# Mutating a minibinder against TsaE, one side chain at a time

The target was the tRNA threonylcarbamoyladenosine biosynthesis protein TsaE from Burkholderiaceae, possibly just one domain of it: MPAAPVASVEPLTPLSERVFELPDEAASLAFGERFANALRATRAGLHVHLLGDLGAGKTTLVRATLHALGHTGRVRSPTYTLVEPYRIVPREDDVNELEAPRVYDIYHFDLYRFADPAEWIEAGFREYFDGHALCLVEWPQKAGALIGAPDLSLSLDLAGEGRVLTARAYSARGKDCLDRC

The starting design was a 92-residue minibinder: GEEELLEMLKTITRNQVAYLLAEVKQLIEIYRKKGLSEEEIIEKLLKEVKKEKKIMLQDVHKLSEKGRKEFNKFFKDLMKDFFKKMFKLVRQ

Predicted starting complex, target first:
Amino acid sequence: MPAAPVASVEPLTPLSERVFELPDEAASLAFGERFANALRATRAGLHVHLLGDLGAGKTTLVRATLHALGHTGRVRSPTYTLVEPYRIVPREDDVNELEAPRVYDIYHFDLYRFADPAEWIEAGFREYFDGHALCLVEWPQKAGALIGAPDLSLSLDLAGEGRVLTARAYSARGKDCLDRC
Amino acid sequence: GEEELLEMLKTITRNQVAYLLAEVKQLIEIYRKKGLSEEEIIEKLLKEVKKEKKIMLQDVHKLSEKGRKEFNKFFKDLMKDFFKKMFKLVRQ
């Protein structure tokens, strides 16, 4: 049996909401590229909740985003380890942009199997949400409020053969990122 | 404009305080299971709240003097309600 959900958080009031239709895989990959560009332009850490049922495309979106940011290896959901770190080091092409290049720390969380709230505290997961890293979190509801409020949520729903992505911003950083998508 | 910025900051802050209260509920349950005393729990919660208050106030300087006065009154009332609820939860 799955663990009972922890205390629910009352619905947050978004600062803005945008809806993106993703009729096929190519559209989803293109959104990942746009999202990666928005993240670079924001130049700040971001706490992102990825919402949707199993098979909705959350991990595919993470993979597309990480590849667009410059990661060249495999991307798998860290269902058992709960978090997978990535570090994106600037390339020569990135240095030709207008602003100074930066090293990007990214943490991909998958909390599907997360069951023990005390482990969140003991493992020190809060430290990953430091305002400088990009945190991409699948199944954030499994941690309840311990995960912290998101800057941005991306909800994926099936729509025929494609997806509809509903993005909601909850902070100034999230809104800036969303506006750039 | 100035009124749009003020309303945006109020909305963000309401969200943050609502989330903080839900987090406090969860932390109390965790700390009780670990055997912490009521006093120890209060100390840990106040430390967490202090960190979150700093984040909540980080953009207030972008407001005019009038806007800052209005925000500070709003924030004071919001946090009074929060602390009443927090202490009630700790003492259940």

The modelled site ran from the target's N-terminal Val9, Leu12, Thr13 and Leu15, across a largely nonpolar stretch from Ala143 to Pro150, to a helical patch carrying Pro117, Ala118, Glu122 and Arg126. The binder laid its first helix along this surface, while its second helix reached target Arg126.

All structures and binding changes here were computed predictions, and none was measured. Each variant was made from and compared with the working design, meaning the best one up to that point.

## 1. Glu48→Asn

Glu48→Asn left predicted binding about the same, and the starting sequence remained the working design. Glu48, in the binder's second helix, had formed a salt bridge with target Arg126, whereas the shorter, neutral Asn made no lasting contact. Binder Lys51 also ceased to sit near that arginine, so relief of a repulsion may have offset the lost attraction.

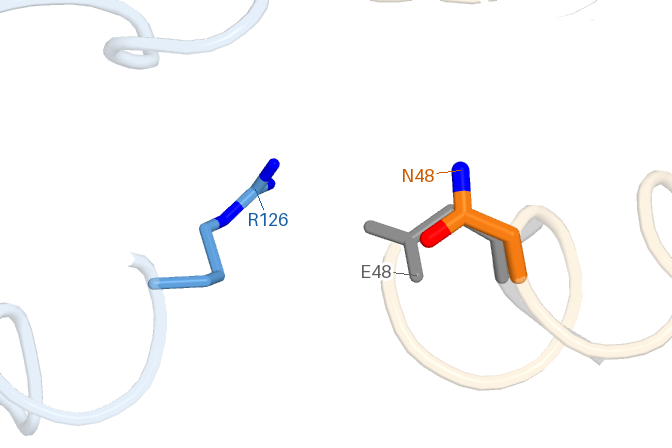
Glu48→Asn beside target Arg126, with the old side chain in gray, the new one in orange and the target in blue. The close-ups each come from a single predicted structure, whose polar contacts are dashed; the text goes by what most predictions agree on, which may be fewer bonds.

## 2. Tyr19→Phe

With Tyr19→Phe, predicted binding was essentially unchanged, and Tyr stayed. In the binder's first helix, Tyr19 lay against target Val9, Leu12, Ala145, Gly148, Ala149 and Pro150. Phe kept most of that packing, exchanging target Pro150 for Ile147. This suggested that the ring mattered more than its hydroxyl.

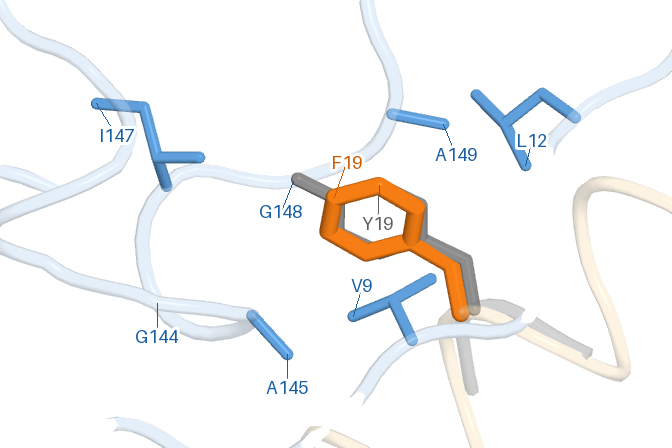
Tyr19→Phe among target Val9, Leu12, Ala145, Ile147, Gly148 and Ala149.

## 3. Gln26→Tyr

Gln26→Tyr was computed to be highly unfavorable and was dropped. Binder Gln26, further along the first helix, had hydrogen-bonded to the backbone of target Ala143, Ala145 and Leu146. With Tyr, the binder could not be placed reliably. A bulky, rigid ring probably could not replace an amide that both donates and accepts hydrogen bonds.

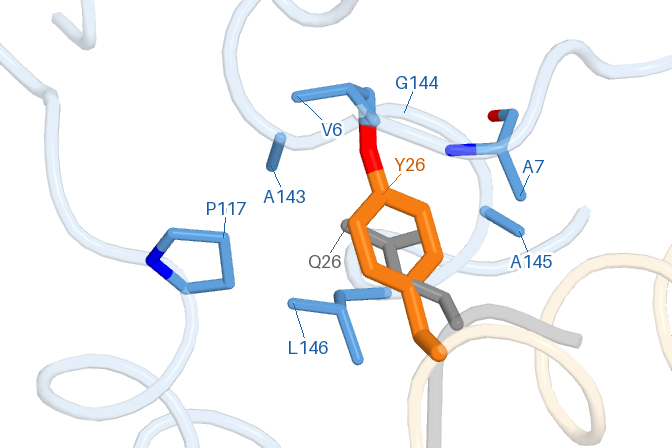
Gln26→Tyr near target Val6, Pro117 and Ala143 through Leu146.

## 4. Asn15→Phe

Asn15→Phe made little difference to predicted binding and was not kept. Asn15, in the binder's first helix, had touched target Leu12 and hydrogen-bonded to the Thr13 backbone. Phe gave up that bond but lay against target Leu12, Ala149, Pro150 and Tyr170.

Elsewhere, binder Ile12 reached target Ala172 and binder Gln58 hydrogen-bonded to target Arg173, while binder Thr11 left target Thr13 and Leu15, and binder Tyr19 left target Leu12. The gains and losses apparently balanced.

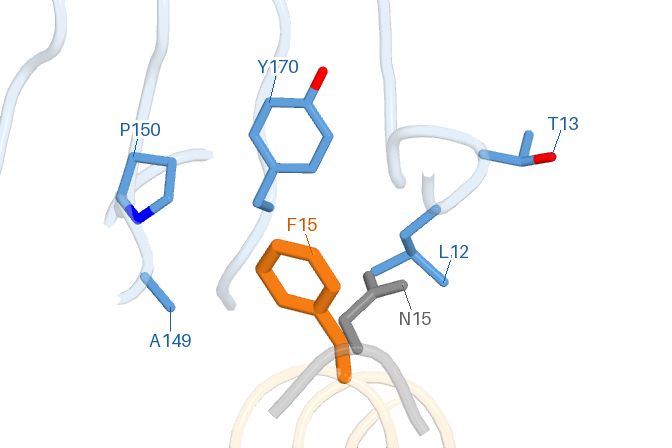
Asn15→Phe with target Leu12, Thr13, Ala149, Pro150 and Tyr170.

## 5. Glu23→Asn

Glu23→Asn was computed to be roughly neutral, so Glu remained. At this first-helix position, Asn still touched target Ala145 but lost the salt bridge to Arg126, and binder Leu27 came away from target Leu146. The bridge may have been dispensable because binder Glu48 and Glu52 also paired with that arginine.

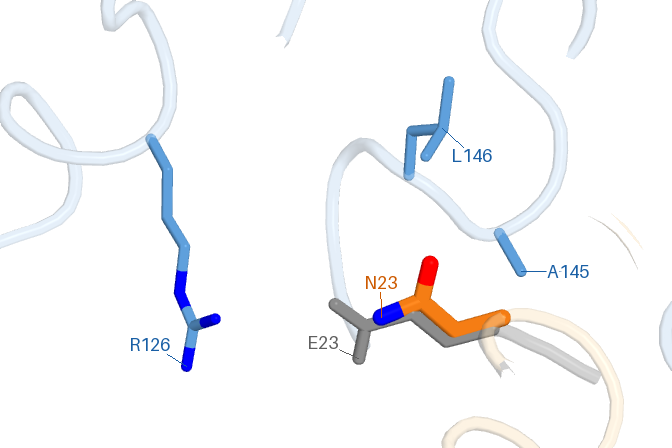
Glu23→Asn beside target Arg126, Ala145 and Leu146.

## 6. Tyr19→Arg

Predicted binding was far weaker with Tyr19→Arg, which was discarded. No dependable binding geometry emerged, so the new contacts were unknown. Since Phe had been tolerated, the likely trouble was replacing an aromatic ring with a flexible, charged group on the nonpolar surface around target Val9, Leu12 and Ala149.

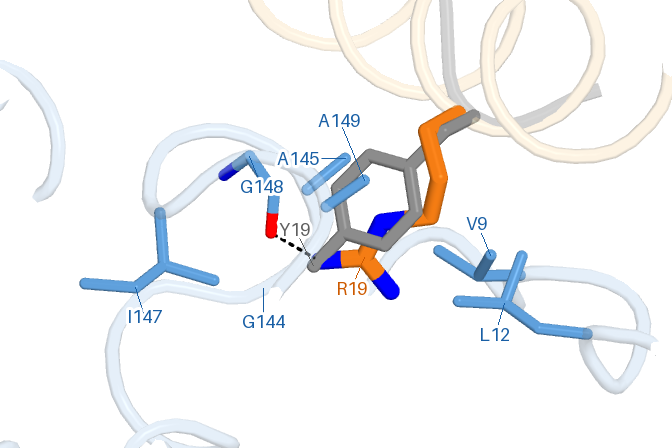
Tyr19→Arg among target Val9, Leu12, Ala145, Gly148 and Ala149.

## 7. Met8→Gly

Met8→Gly made predicted binding much weaker, and Met was retained. Near the start of the binder's first helix, Met8 had rested on Leu15 in a target strand, and the variant yielded no trustworthy complex. Gly removes that nonpolar side chain and also tends to destabilize helices, so either effect could have been responsible.

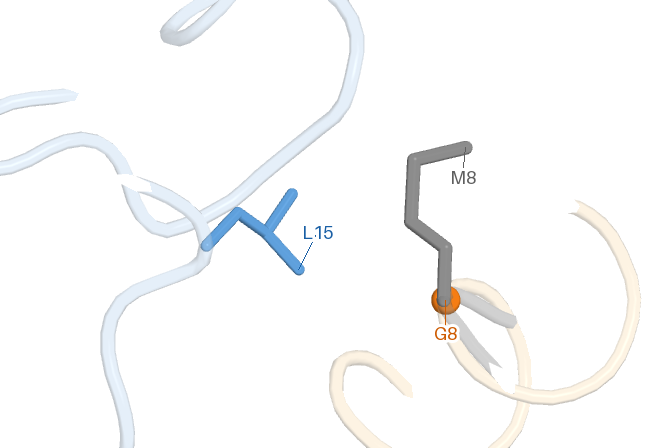
Met8→Gly next to target Leu15.

## 8. Lys34→Asn

After Lys34→Asn, predicted binding stayed about level, and the working design did not change. Lys34, at the far end of the binder's first helix, had paired with target Glu122, while Asn found no regular partner. Salt bridges at an interface's edge often add little because water competes for both charges, which may have applied here.

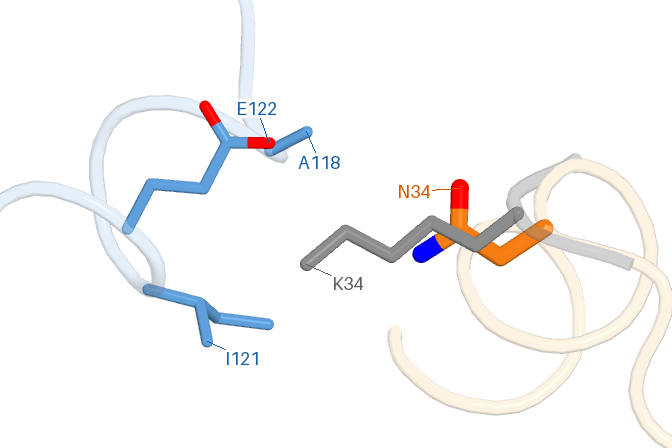
Lys34→Asn near target Ala118, Ile121 and Glu122.

## 9. Asn15→His

Asn15→His was computed to be unfavorable and was set aside. His touched target Leu12 and Thr13 but lacked Asn's backbone hydrogen bond. Binder Thr11, Tyr19 and Ala22 also lost contact with target Thr13, Ala145 and Val9, respectively. Phe had lost the same bond without a penalty, perhaps because it found compensating packing that His did not.

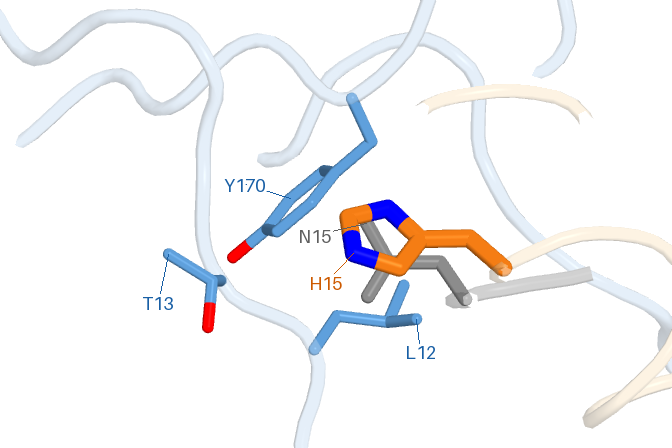
Asn15→His with target Leu12, Thr13 and Tyr170.

## 10. Ile12→Leu

Ile12→Leu gave far weaker predicted binding and was not adopted. Ile12, in the binder's first helix, had sat against target Leu15 and Ser171, but with Leu the binder's placement became uncertain. The two side chains share their size and nonpolar character and differ in branching, which pointed to a requirement for shape.

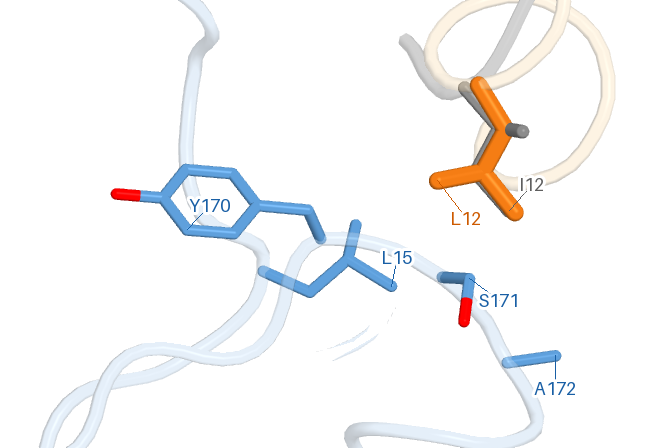
Binder Ile12→Leu near target Leu15, Tyr170, Ser171 and Ala172.

## 11. Lys80→Asp

Lys80→Asp made predicted binding much stronger, and this variant became the working design. Position 80 lay in the binder's third helix, where neither Lys nor Asp held a persistent contact with the target, so the contacts did not explain the gain. Reversing the charge might have altered the binder's internal or long-range electrostatics.

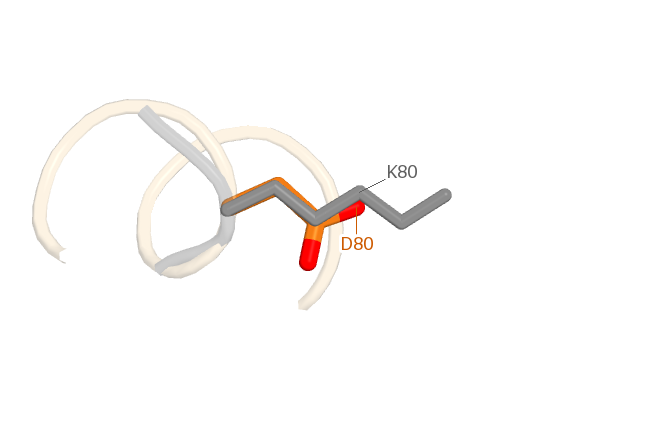
Lys80→Asp, with no target residue close enough to be drawn.

## 12. Glu48→Asp

Glu48→Asp, added on top of Asp80, had no appreciable effect on predicted binding and was not carried forward. The shorter acid still bridged to target Arg126. Binder Glu52 lost its own bridge to that residue, while binder Glu23 gained contact with target Leu146. Together with the Asn variant, this suggested that position 48 was fairly permissive.

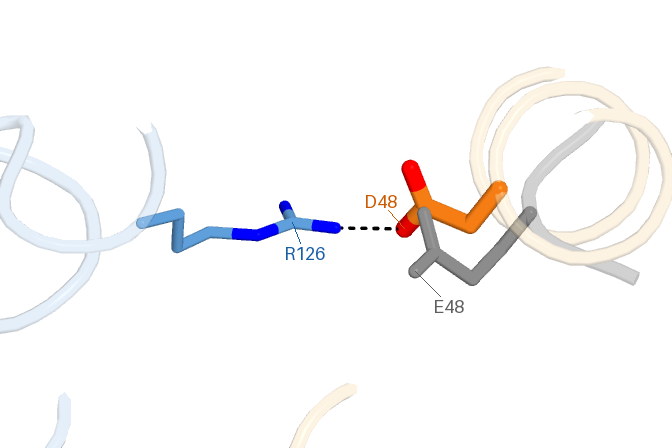
Glu48→Asp beside target Arg126.

## 13. Ile30→Thr

Predicted binding was weaker with Ile30→Thr, so Ile stayed. In the working design, this first-helix residue touched target Pro117, Ala118, Ile121 and Leu146. Thr reached only Ala118 and Ile121. Being smaller and more polar, it probably covered this hydrophobic patch less well.

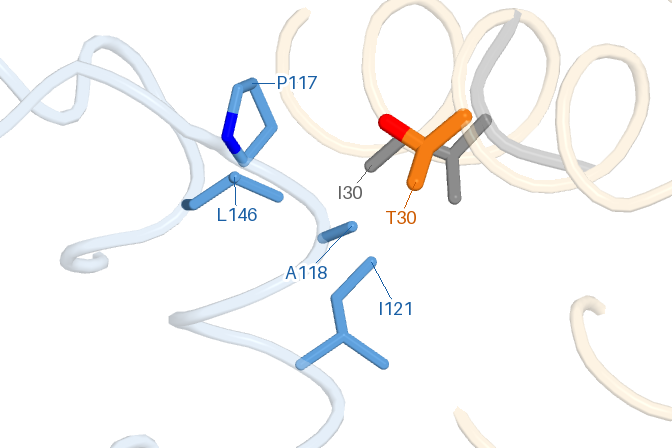
Ile30→Thr among target Pro117, Ala118, Ile121 and Leu146.

## 14. Tyr19→Trp

Tyr19→Trp was computed to be favorable, and Trp19 joined Asp80 in the working design. In the Asp80 background, Tyr had packed against target Val9, Leu12, Ala145, Gly148 and Ala149 and hydrogen-bonded to the Gly148 backbone. Trp kept that packing, extended it to target His49 and Pro150, and bonded to the Ala145 backbone instead.

Binder Gln26 lost its contact with target Gly144, but the larger ring plausibly made up for that by filling the site more fully. That reading also fitted the tolerance of Phe and the poor result with Arg.

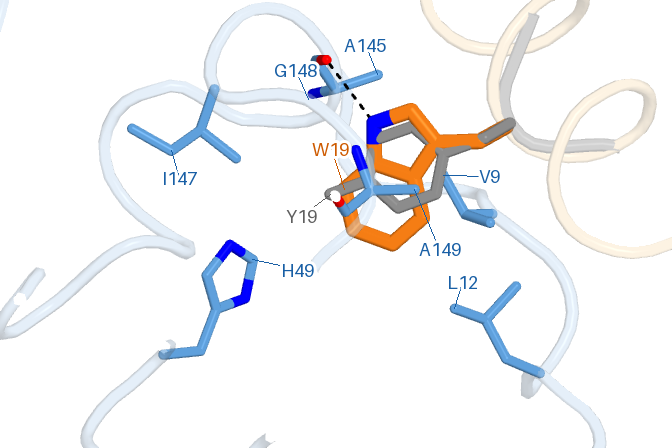
Tyr19→Trp among target Val9, Leu12, His49, Ala145, Gly148 and Ala149.

## 15. Gln26→Leu

With Gln26→Leu, predicted binding was far weaker, and Gln was kept. Leu lay against target Val6, Ala145 and Leu146 but could not make Gln's hydrogen bonds to the target backbone. Binder Leu27 also lost target Leu146, and binder Ile30 lost target Ala118. Since both Leu and Tyr fared badly, the amide's hydrogen bonding seemed to be what this spot required.

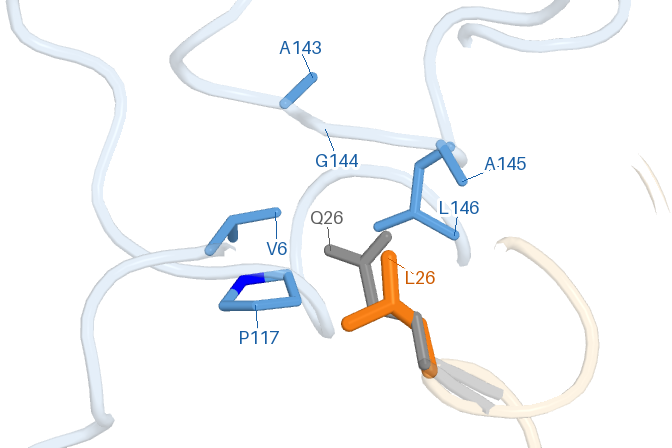
Gln26→Leu near target Val6, Pro117 and Ala143 through Leu146.

## The final design and what the predictions favored

The best design overall carried Tyr19→Trp and Lys80→Asp. Its interface was modelled with confidence, and its predicted binding was much stronger than that of the starting design.

Final sequence: GEEELLEMLKTITRNQVAWLLAEVKQLIEIYRKKGLSEEEIIEKLLKEVKKEKKIMLQDVHKLSEKGRKEFNKFFKDLMDDFFKKMFKLVRQ

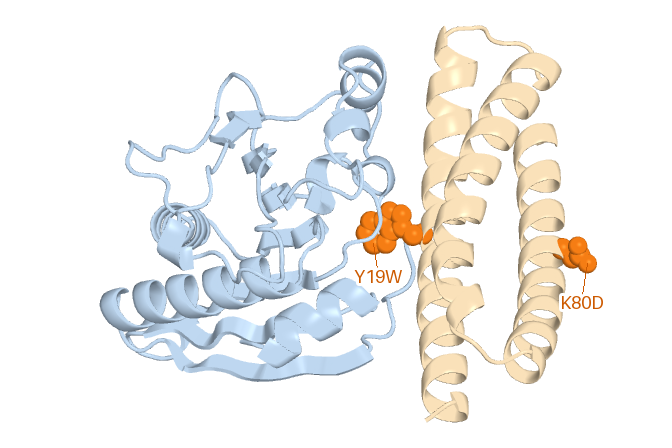
The whole final complex, with the target in pale blue, the binder in pale orange and the side chains from Tyr19→Trp and Lys80→Asp as orange spheres.

The predictions favored a binder whose first helix carried the interface with closely fitted nonpolar side chains. That meant binder Met8 and Ile12 over target Leu15, binder Ile30 on the patch around target Pro117 and Ile121, and an aromatic at binder position 19, with Trp the best of those tried. Where the target offered its backbone, they favored an amide, most clearly binder Gln26. The hydrogen bond from binder Asn15 appeared replaceable when new packing compensated.

Salt bridges from binder positions 23, 34 and 48 could each be removed singly with little predicted change. Away from the interface, Asp was strongly preferred over Lys at binder position 80, for reasons that stayed unclear. The binder changes to avoid, by these predictions, were Gly at 8, Leu at 12, His at 15, a charged Arg at 19, Tyr or Leu in place of the amide at 26, and the smaller, polar Thr at 30.